# Changing a minibinder against an FAD-binding FR-type domain

The target is an FAD-binding FR-type domain-containing protein from the Patescibacteria group.

Target sequence (possibly a single domain of the protein): MLSEILEVKPETPSVTSFKYTKPANFSYSPGQFTNIELDIADCDERCNKRNFSLVSSPTDDYLMFATRVGASRFKQTTETLTNGNQFHLTGPFGRFILNEDERVGAVMLSGGIGITPLHSMIKYATYKQLPKPITLIYSNSTADDIPFKKDLDEYATQNKHFQAHYTVTNTADTPPSGGWTGRKGRIDETMIQELIPNWQICEFYVCGPAQMVIEIKKLLVNMGLDVEKLKSELFTGY

Starting binder: QELEYSEDELYEFLSAVVREVLEGPVAYTVKQLIAYLKRKLRERFPGLSDEEVDKIVNAFMEEQNSGYD

Here is the predicted structure of the unmutated complex.
Amino acid sequence: MLSEILEVKPETPSVTSFKYTKPANFSYSPGQFTNIELDIADCDERCNKRNFSLVSSPTDDYLMFATRVGASRFKQTTETLTNGNQFHLTGPFGRFILNEDERVGAVMLSGGIGITPLHSMIKYATYKQLPKPITLIYSNSTADDIPFKKDLDEYATQNKHFQAHYTVTNTADTPPSGGWTGRKGRIDETMIQELIPNWQICEFYVCGPAQMVIEIKKLLVNMGLDVEKLKSELFTGY
Amino acid sequence: QELEYSEDELYEFLSAVVREVLEGPVAYTVKQLIAYLKRKLRERFPGLSDEEVDKIVNAFMEEQNSGYD
């Protein structure tokens, strides 16, 4: 399918988002991803494709992906994209999808760019006015590099069933004046129990780097979570 | 003799292995995951030396964790 860049936006010092045209009859569920193929000079098909979670909601009239800045030829090519640039995509792919059953609370645990499929789910639930409890715990290294925090805060004001909680792990880089007043440290058992007292009956959505997702899975299993209530996804596209 | 593999093929393979572990019943530690990834990489790409396998898996894990703690 052919698509075209509509908007390129720096979200944080390290993350850029790309809005692009939604192909005719393109349909997806919140949490799914697409394969993005760029026209990269001196690059064979082995370095011109990446999977990106859709940041956009299915209810948007556009698609969006986000990526962290980096040195790879693919990522450097994304830095040259401007409105009107065309590229190919395939999809949708993935089974990391929001369960819309409002009787089941969702706990979303994320880090860094791993927020992208969860952003789609949260925006979708907010736009559709789903009376579904959703609690996000979002871990990042520094307070100035929390992708989509403004959006998430806005969804929390618009959707009384959605709560967002942020934790920062590298306090040495926390701004001193007007500094971070939120939680500090990695997502742990105490944090989950405090923020989600009924966590045992919730479904968990975990998305981030492989190391984080593995550590969180082990944590939840050790807490006694039924593994059938755990959904996880590895963020791709690095 | 260079093997006909690309960074994209290596990362897609490692990502698929991690996804399999995450969807499976066993809760791995990070150390166990790294050891498992190295073993699966050697099985899939037998021309890689132990040093190449170590570099590839460590780079994959480092890239995955960029911007997270």

Every structure described here, and every gain, loss or neutral effect, was computed rather than measured.

1. Y5W was predicted to be neutral. It put a larger aromatic ring in a loop near the binder's N-terminus. Neither the starting design nor this variant could be placed reliably on the target, so there were no contacts to compare, and the starting design remained the baseline.

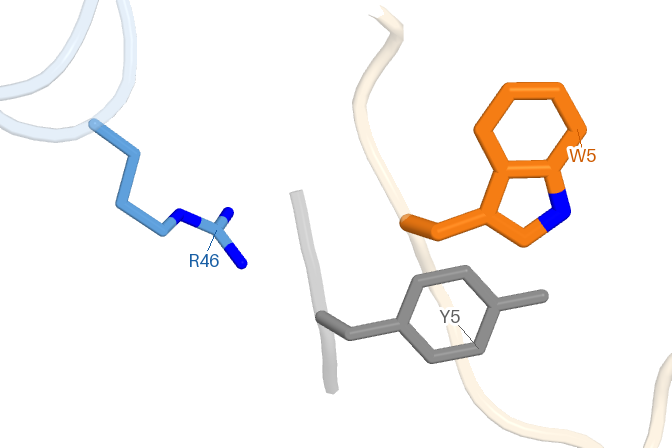
Y5W beside target Arg46, with the old side chain in gray, the new one in orange and the target in blue. These views use one predicted model apiece and draw its polar contacts as dashes; some don't hold up in repeat predictions, and the text doesn't count them.

2. V30T+D69E left predicted binding about where it was. Threonine added a hydroxyl in helix 2 while keeping valine's branched shape, and glutamate lengthened the acidic side chain at the binder's C-terminus. The binder's placement stayed uncertain, and neither change was kept.

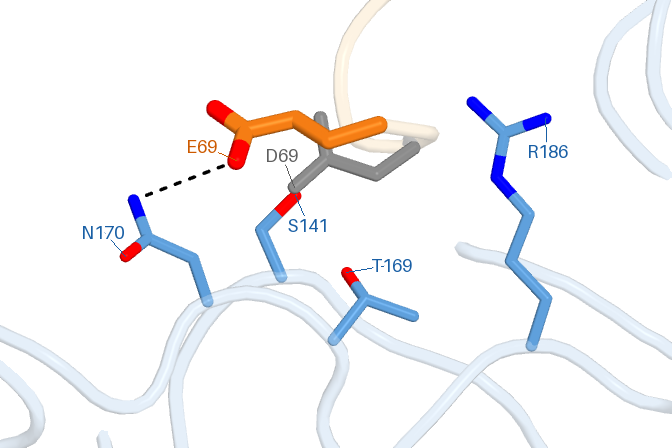
D69E with target Ser141, Thr169, Asn170 and Arg186.

3. For R19L, the predicted effect was negligible. A long, positively charged side chain in helix 1 became a hydrophobic one, but the binder still had no well-defined position on the target. The baseline kept Arg19.

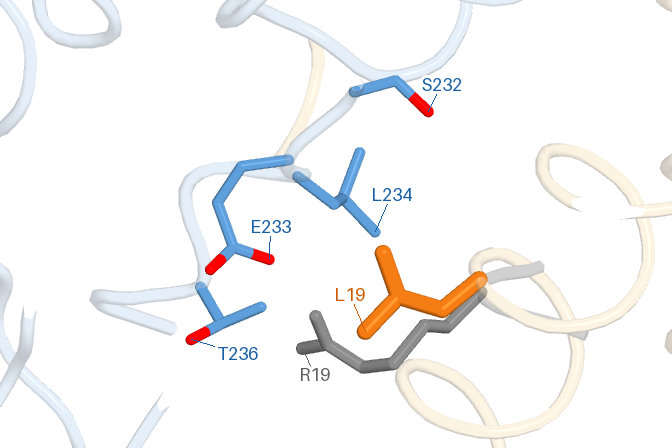
R19L with target Ser232, Glu233, Leu234 and Thr236.

4. L33K was predicted to weaken binding and was dropped. It replaced a hydrophobic side chain in helix 2 with a flexible, charged one. Lysine is costly to shield from water, which may have mattered, but neither design was docked reliably enough for contacts to explain the loss.

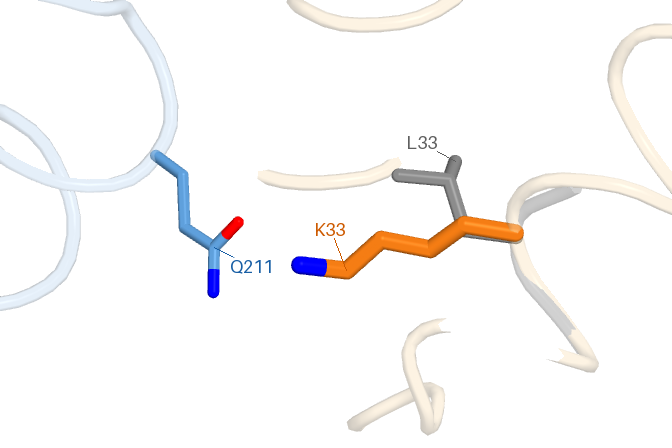
L33K near target Gln211, with the old binder superimposed on the new pose.

5. G67D+D69H made little difference to predicted binding. In the binder's C-terminal loop, a flexible glycine became an acid and the terminal aspartate became histidine. No trustworthy binding mode emerged, so the baseline stood.

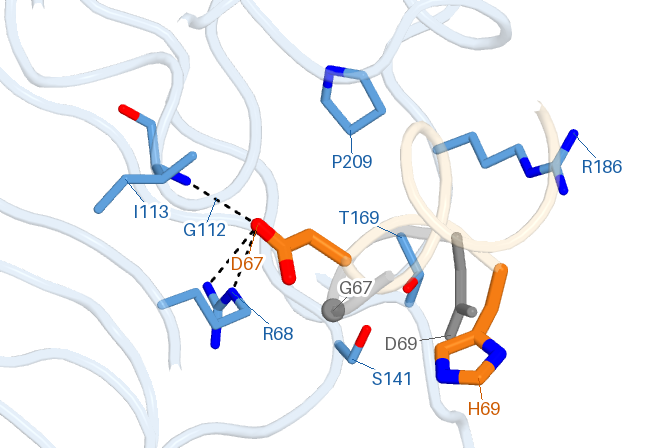
G67D+D69H with target residues including Arg68, Ser141, Thr169, Arg186 and Pro209.

6. E12D+L33H was predicted to bind better and became the baseline. The binder now took up a defined position, with His33 in helix 2 resting against target Ile214, while Asp12 in helix 1 made no consistent contact. Histidine can lay a flat, usually uncharged ring against a hydrophobic side chain, which might suit this spot better than lysine did. The changes came together, however, so neither can take sole credit.

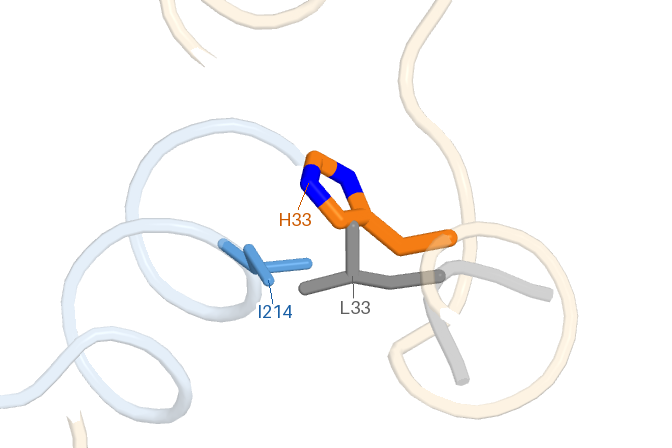
L33H beside target Ile214.

7. The predicted effect of Y11I+E23K was neutral, and these helix 1 changes were not kept. Binder Tyr11 had leaned on target Arg46, whereas Ile11 met target Tyr238. Binder Glu23 had formed a salt bridge with target Arg95, and lysine put a like charge there instead. Elsewhere, binder Glu7 and Glu63 gained salt bridges to target Arg50 and Lys75, respectively, and binder Ala27 lost a backbone hydrogen bond to target Lys218. The gains and losses may have offset each other.

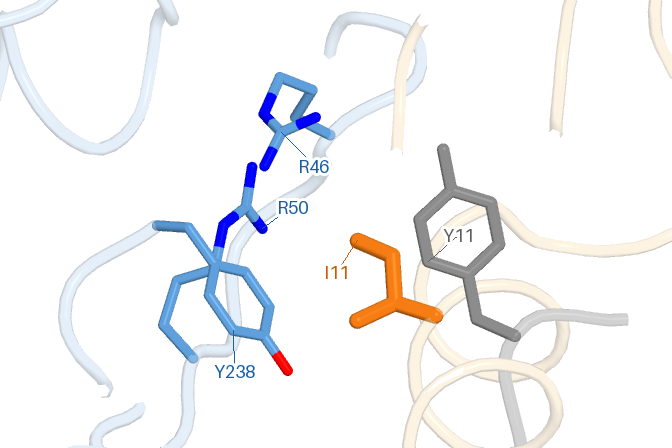
Y11I with target Arg46, Arg50 and Tyr238.

8. R19Q+P46G was predicted to strengthen binding, and both changes were carried forward. In helix 1, binder Arg19 had formed a salt bridge with target Glu233, while Gln19 instead hydrogen-bonded to the backbone of target Ser232 and Leu234. Glutamine's amide can both donate and accept hydrogen bonds, a plausible match for this target strand. Binder loop position 46 had no stable contact before or after, though glycine could have helped indirectly through the fold.

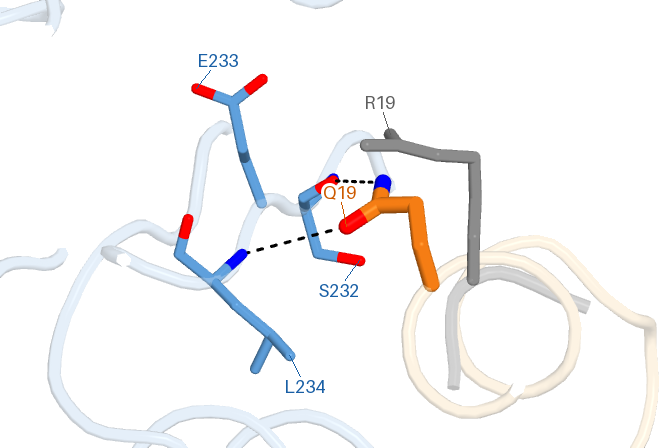
R19Q with target Ser232, Glu233 and Leu234.

9. E23L was predicted to be strongly deleterious, so the baseline kept Glu23. The salt bridge to target Arg95 disappeared, leucine only grazed target Lys217, and binder Asp8 ended up near the like charge of target Asp44. Losing the bridge probably contributed. Yet variant 7 had lost it without a net penalty, perhaps because that variant, built on an earlier baseline, gained other salt bridges.

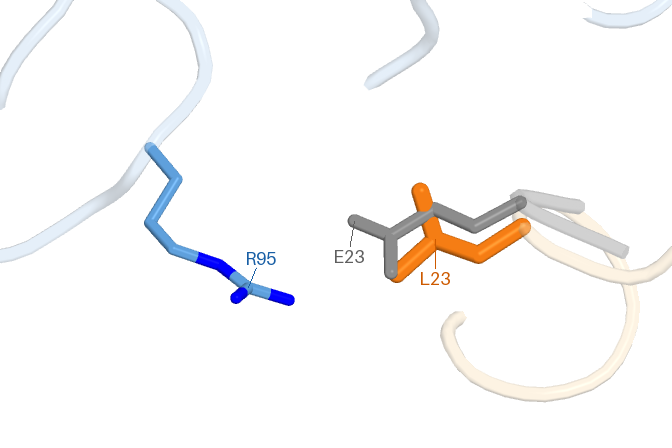
E23L beside target Arg95.

10. With A27Q, the design was predicted to bind far worse, and the change was discarded. Binder Ala27, in the loop between helices 1 and 2, had nestled against target Lys217, Lys218 and Val221, with a backbone hydrogen bond to Lys218. With glutamine, the binder could no longer be placed reliably. A likely explanation is that this close approach to a target helix left little room for a long polar side chain.

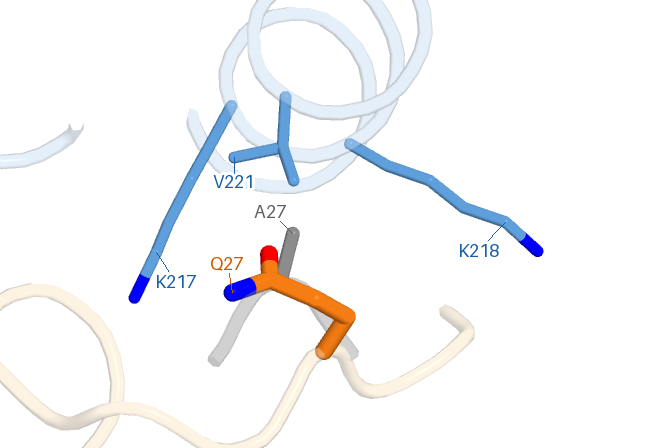
A27Q with target Lys217, Lys218 and Val221.

11. F60W had a large positive predicted effect and joined the baseline. Phe60, in the binder's helix 3, had made no lasting contact with the target, but Trp60 reached target Leu234. The larger indole ring probably spanned a gap that phenylalanine could not, covering hydrophobic surface on the strand. Because the change was made alone, the gain can be assigned to it.

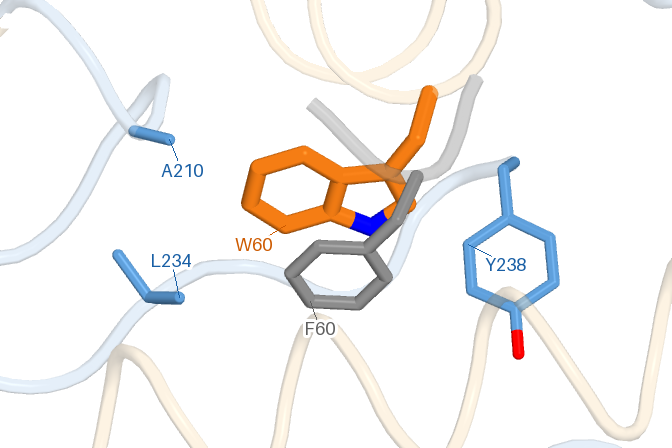
F60W with target Ala210, Leu234 and Tyr238.

12. Y11F was predicted to be neutral and was not adopted. In the current baseline, binder Tyr11 lay against target Tyr238, and phenylalanine did the same, suggesting that the hydroxyl added little. Binder Trp60 also picked up a contact with target Ala210, to no clear advantage.

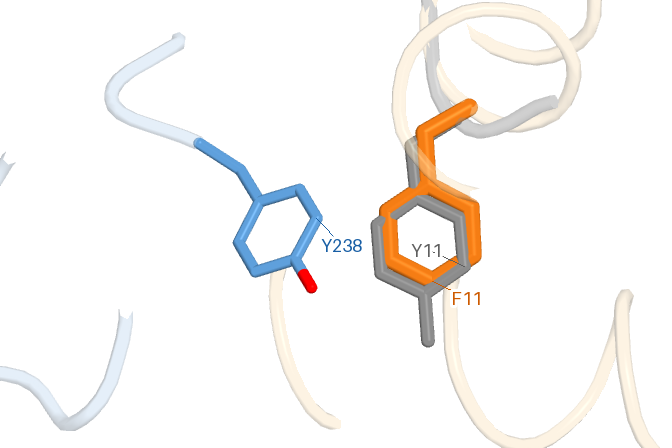
Y11F beside target Tyr238.

13. V26E+D69H was predicted to bind about as well as the baseline, which stayed in place. Binder loop position 26 kept its backbone hydrogen bond to target Lys217. At the binder's C-terminus, His69 preserved the backbone hydrogen bond that aspartate had made to target Arg186, added one to target Thr169 and touched target Asn170. Extra contacts at a potentially mobile chain end may be worth little.

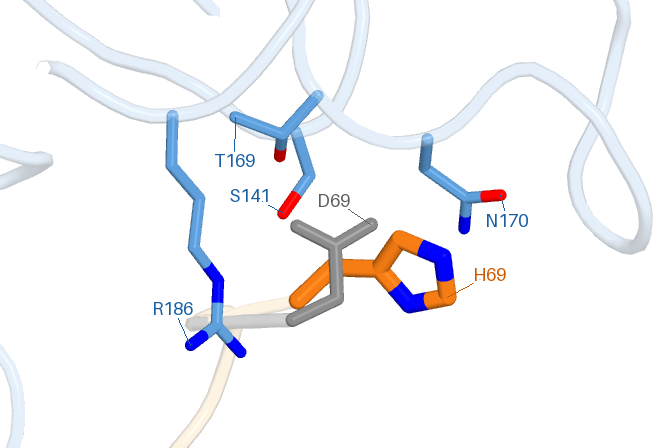
D69H with target Ser141, Thr169, Asn170 and Arg186.

14. For Y11R+E63N, the predicted effect was strongly negative, and neither change was kept. Both binder positions still contacted target Tyr238, but Arg11 also pressed against target Arg50, bringing positive charges together. That repulsion is a plausible cause, although removing the acid from helix 3 may also have hurt. A new salt bridge from binder Glu9 to target Arg46 did not compensate, nor did added packing by binder Val30 and Trp60.

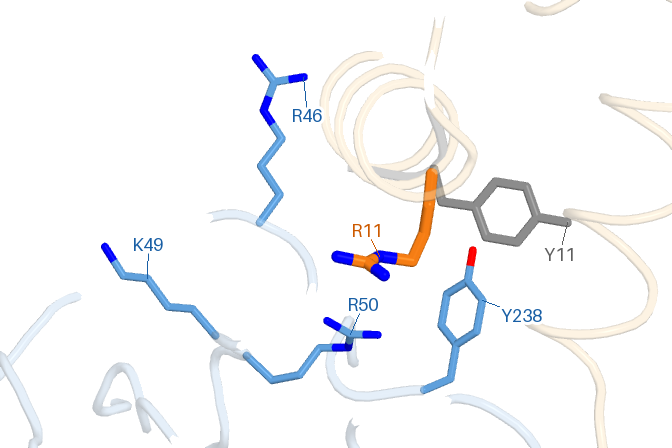
Y11R with target Arg46, Lys49, Arg50 and Tyr238.

15. Y11F+D69H produced no appreciable shift in predicted binding. Binder Phe11 maintained tyrosine's contact with target Tyr238, and His69 again reached target Thr169 and Asn170 while keeping the bond to target Arg186. Each change had already appeared in a neutral variant, and pairing them revealed no hidden benefit. The baseline was unchanged.

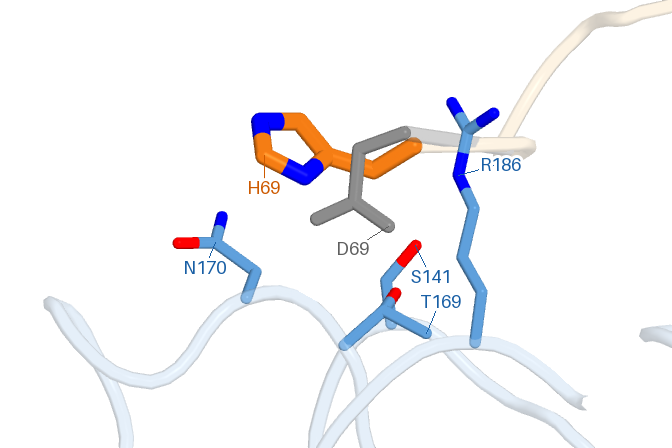
D69H shown among target Ser141, Thr169, Asn170 and Arg186.

16. Y11F+V30I was predicted to neither strengthen nor weaken binding, and was set aside. In helix 2, binder Val30 had touched target Ile214, and the slightly larger isoleucine reached target Gln211 as well. Binder Phe11 stayed against target Tyr238, while Trp60 gained target Ala210. There seemed to be room for another carbon at position 30, but little reward for it.

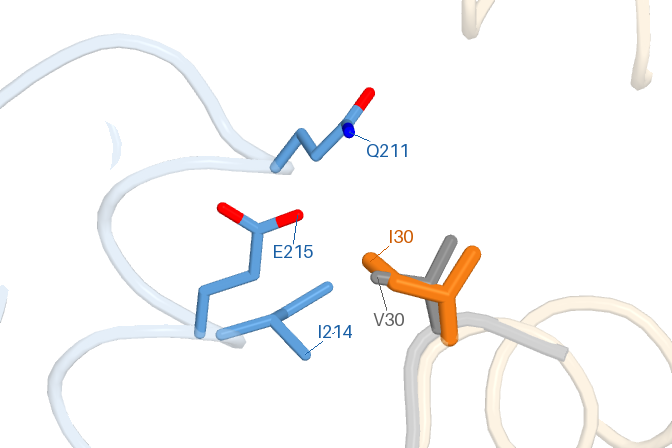
V30I with target Gln211, Ile214 and Glu215.

17. V26E on its own had a neutral predicted effect, so Val26 stayed. The backbone hydrogen bond to target Lys217 survived, and binder Val30 added a contact with target Glu215. Position 26 interacted through its main chain, which probably explains why a hydrophobic and an acidic side chain served about equally well.

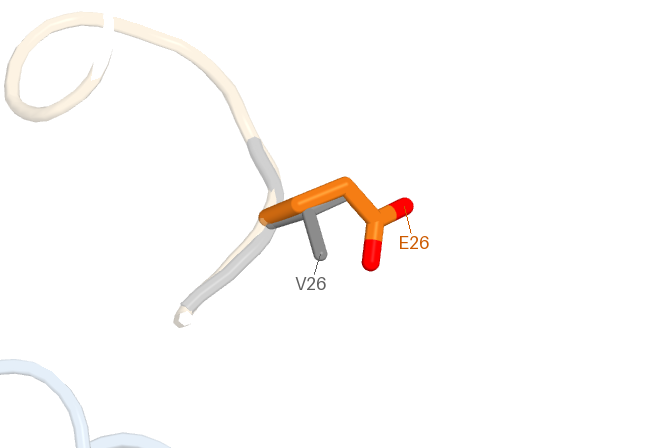
V26E, with no target residue near enough to be drawn.

18. V18T+V26E was predicted to be neutral and did not replace the baseline. In helix 1, binder Thr18 sat against target Leu234 as valine had, suggesting that a similar branched shape was enough, and Glu26 retained the backbone bond to target Lys217. Binder Val21 gained its own backbone hydrogen bond to that lysine, while Val30 shifted from target Ile214 to target Gln211 and Glu215.

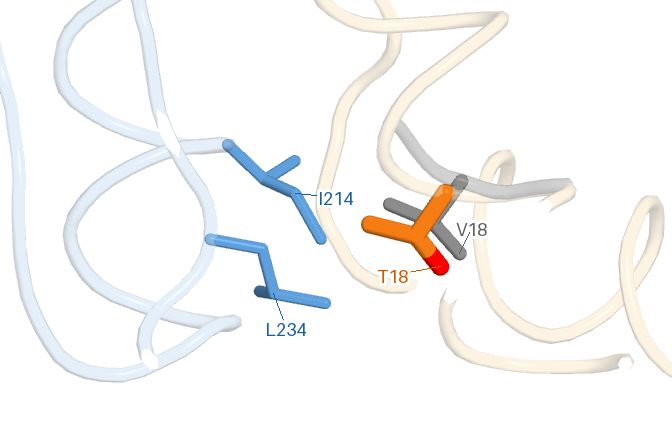
V18T with target Ile214 and Leu234.

The best design overall was variant 11, carrying E12D+R19Q+L33H+P46G+F60W. It was predicted to bind far better than the starting design, with a confidently modelled interface.

Final binder: QELEYSEDELYDFLSAVVQEVLEGPVAYTVKQHIAYLKRKLRERFGGLSDEEVDKIVNAWMEEQNSGYD

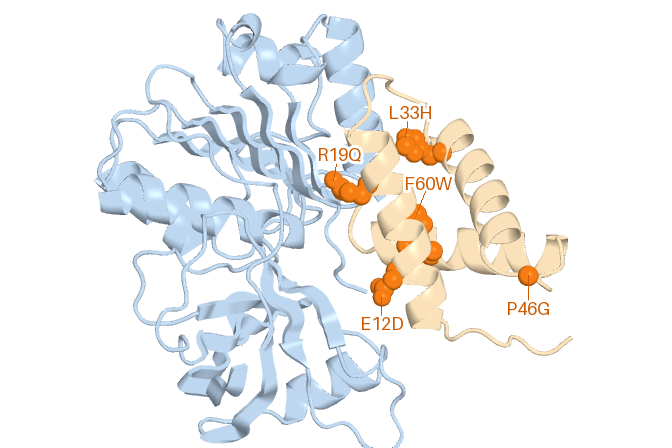
The whole final complex, with the target in pale blue, the binder in pale orange and side chains that differ from the start as orange spheres.

For this target, the predictions favor a binder that covers the hydrophobic surface around target Ile214 and Leu234. The clearest preference is for tryptophan over phenylalanine at binder position 60. Binder Val18, Leu22, Val30 and His33 supply further packing, with threonine tolerated at 18 and isoleucine at 30. Binder position 11 suits an uncharged side chain, such as tyrosine or phenylalanine, against target Tyr238, and position 27 suits a small alanine against the target helix.

Around that surface, the predictions favor matched polar groups: binder Gln19 for the backbone of target Ser232 and Leu234, and binder Glu23 for target Arg95. The evidence for Gln19, like that for His33, comes from a paired change. In the model, the binder's 24–26 loop also holds target Lys217 through its backbone, binder Asp8 pairs with target Arg50, and binder Asn65 and Tyr68 engage the region around target Gln211, although these last three positions were never varied.

The predictions argue against glutamine's bulk at binder position 27, leucine in place of the acid at 23, lysine at 33 and, probably, a positive charge at 11 next to target Arg50. They show little to gain from the substitutions tried at 26 and 69, even where these added contacts.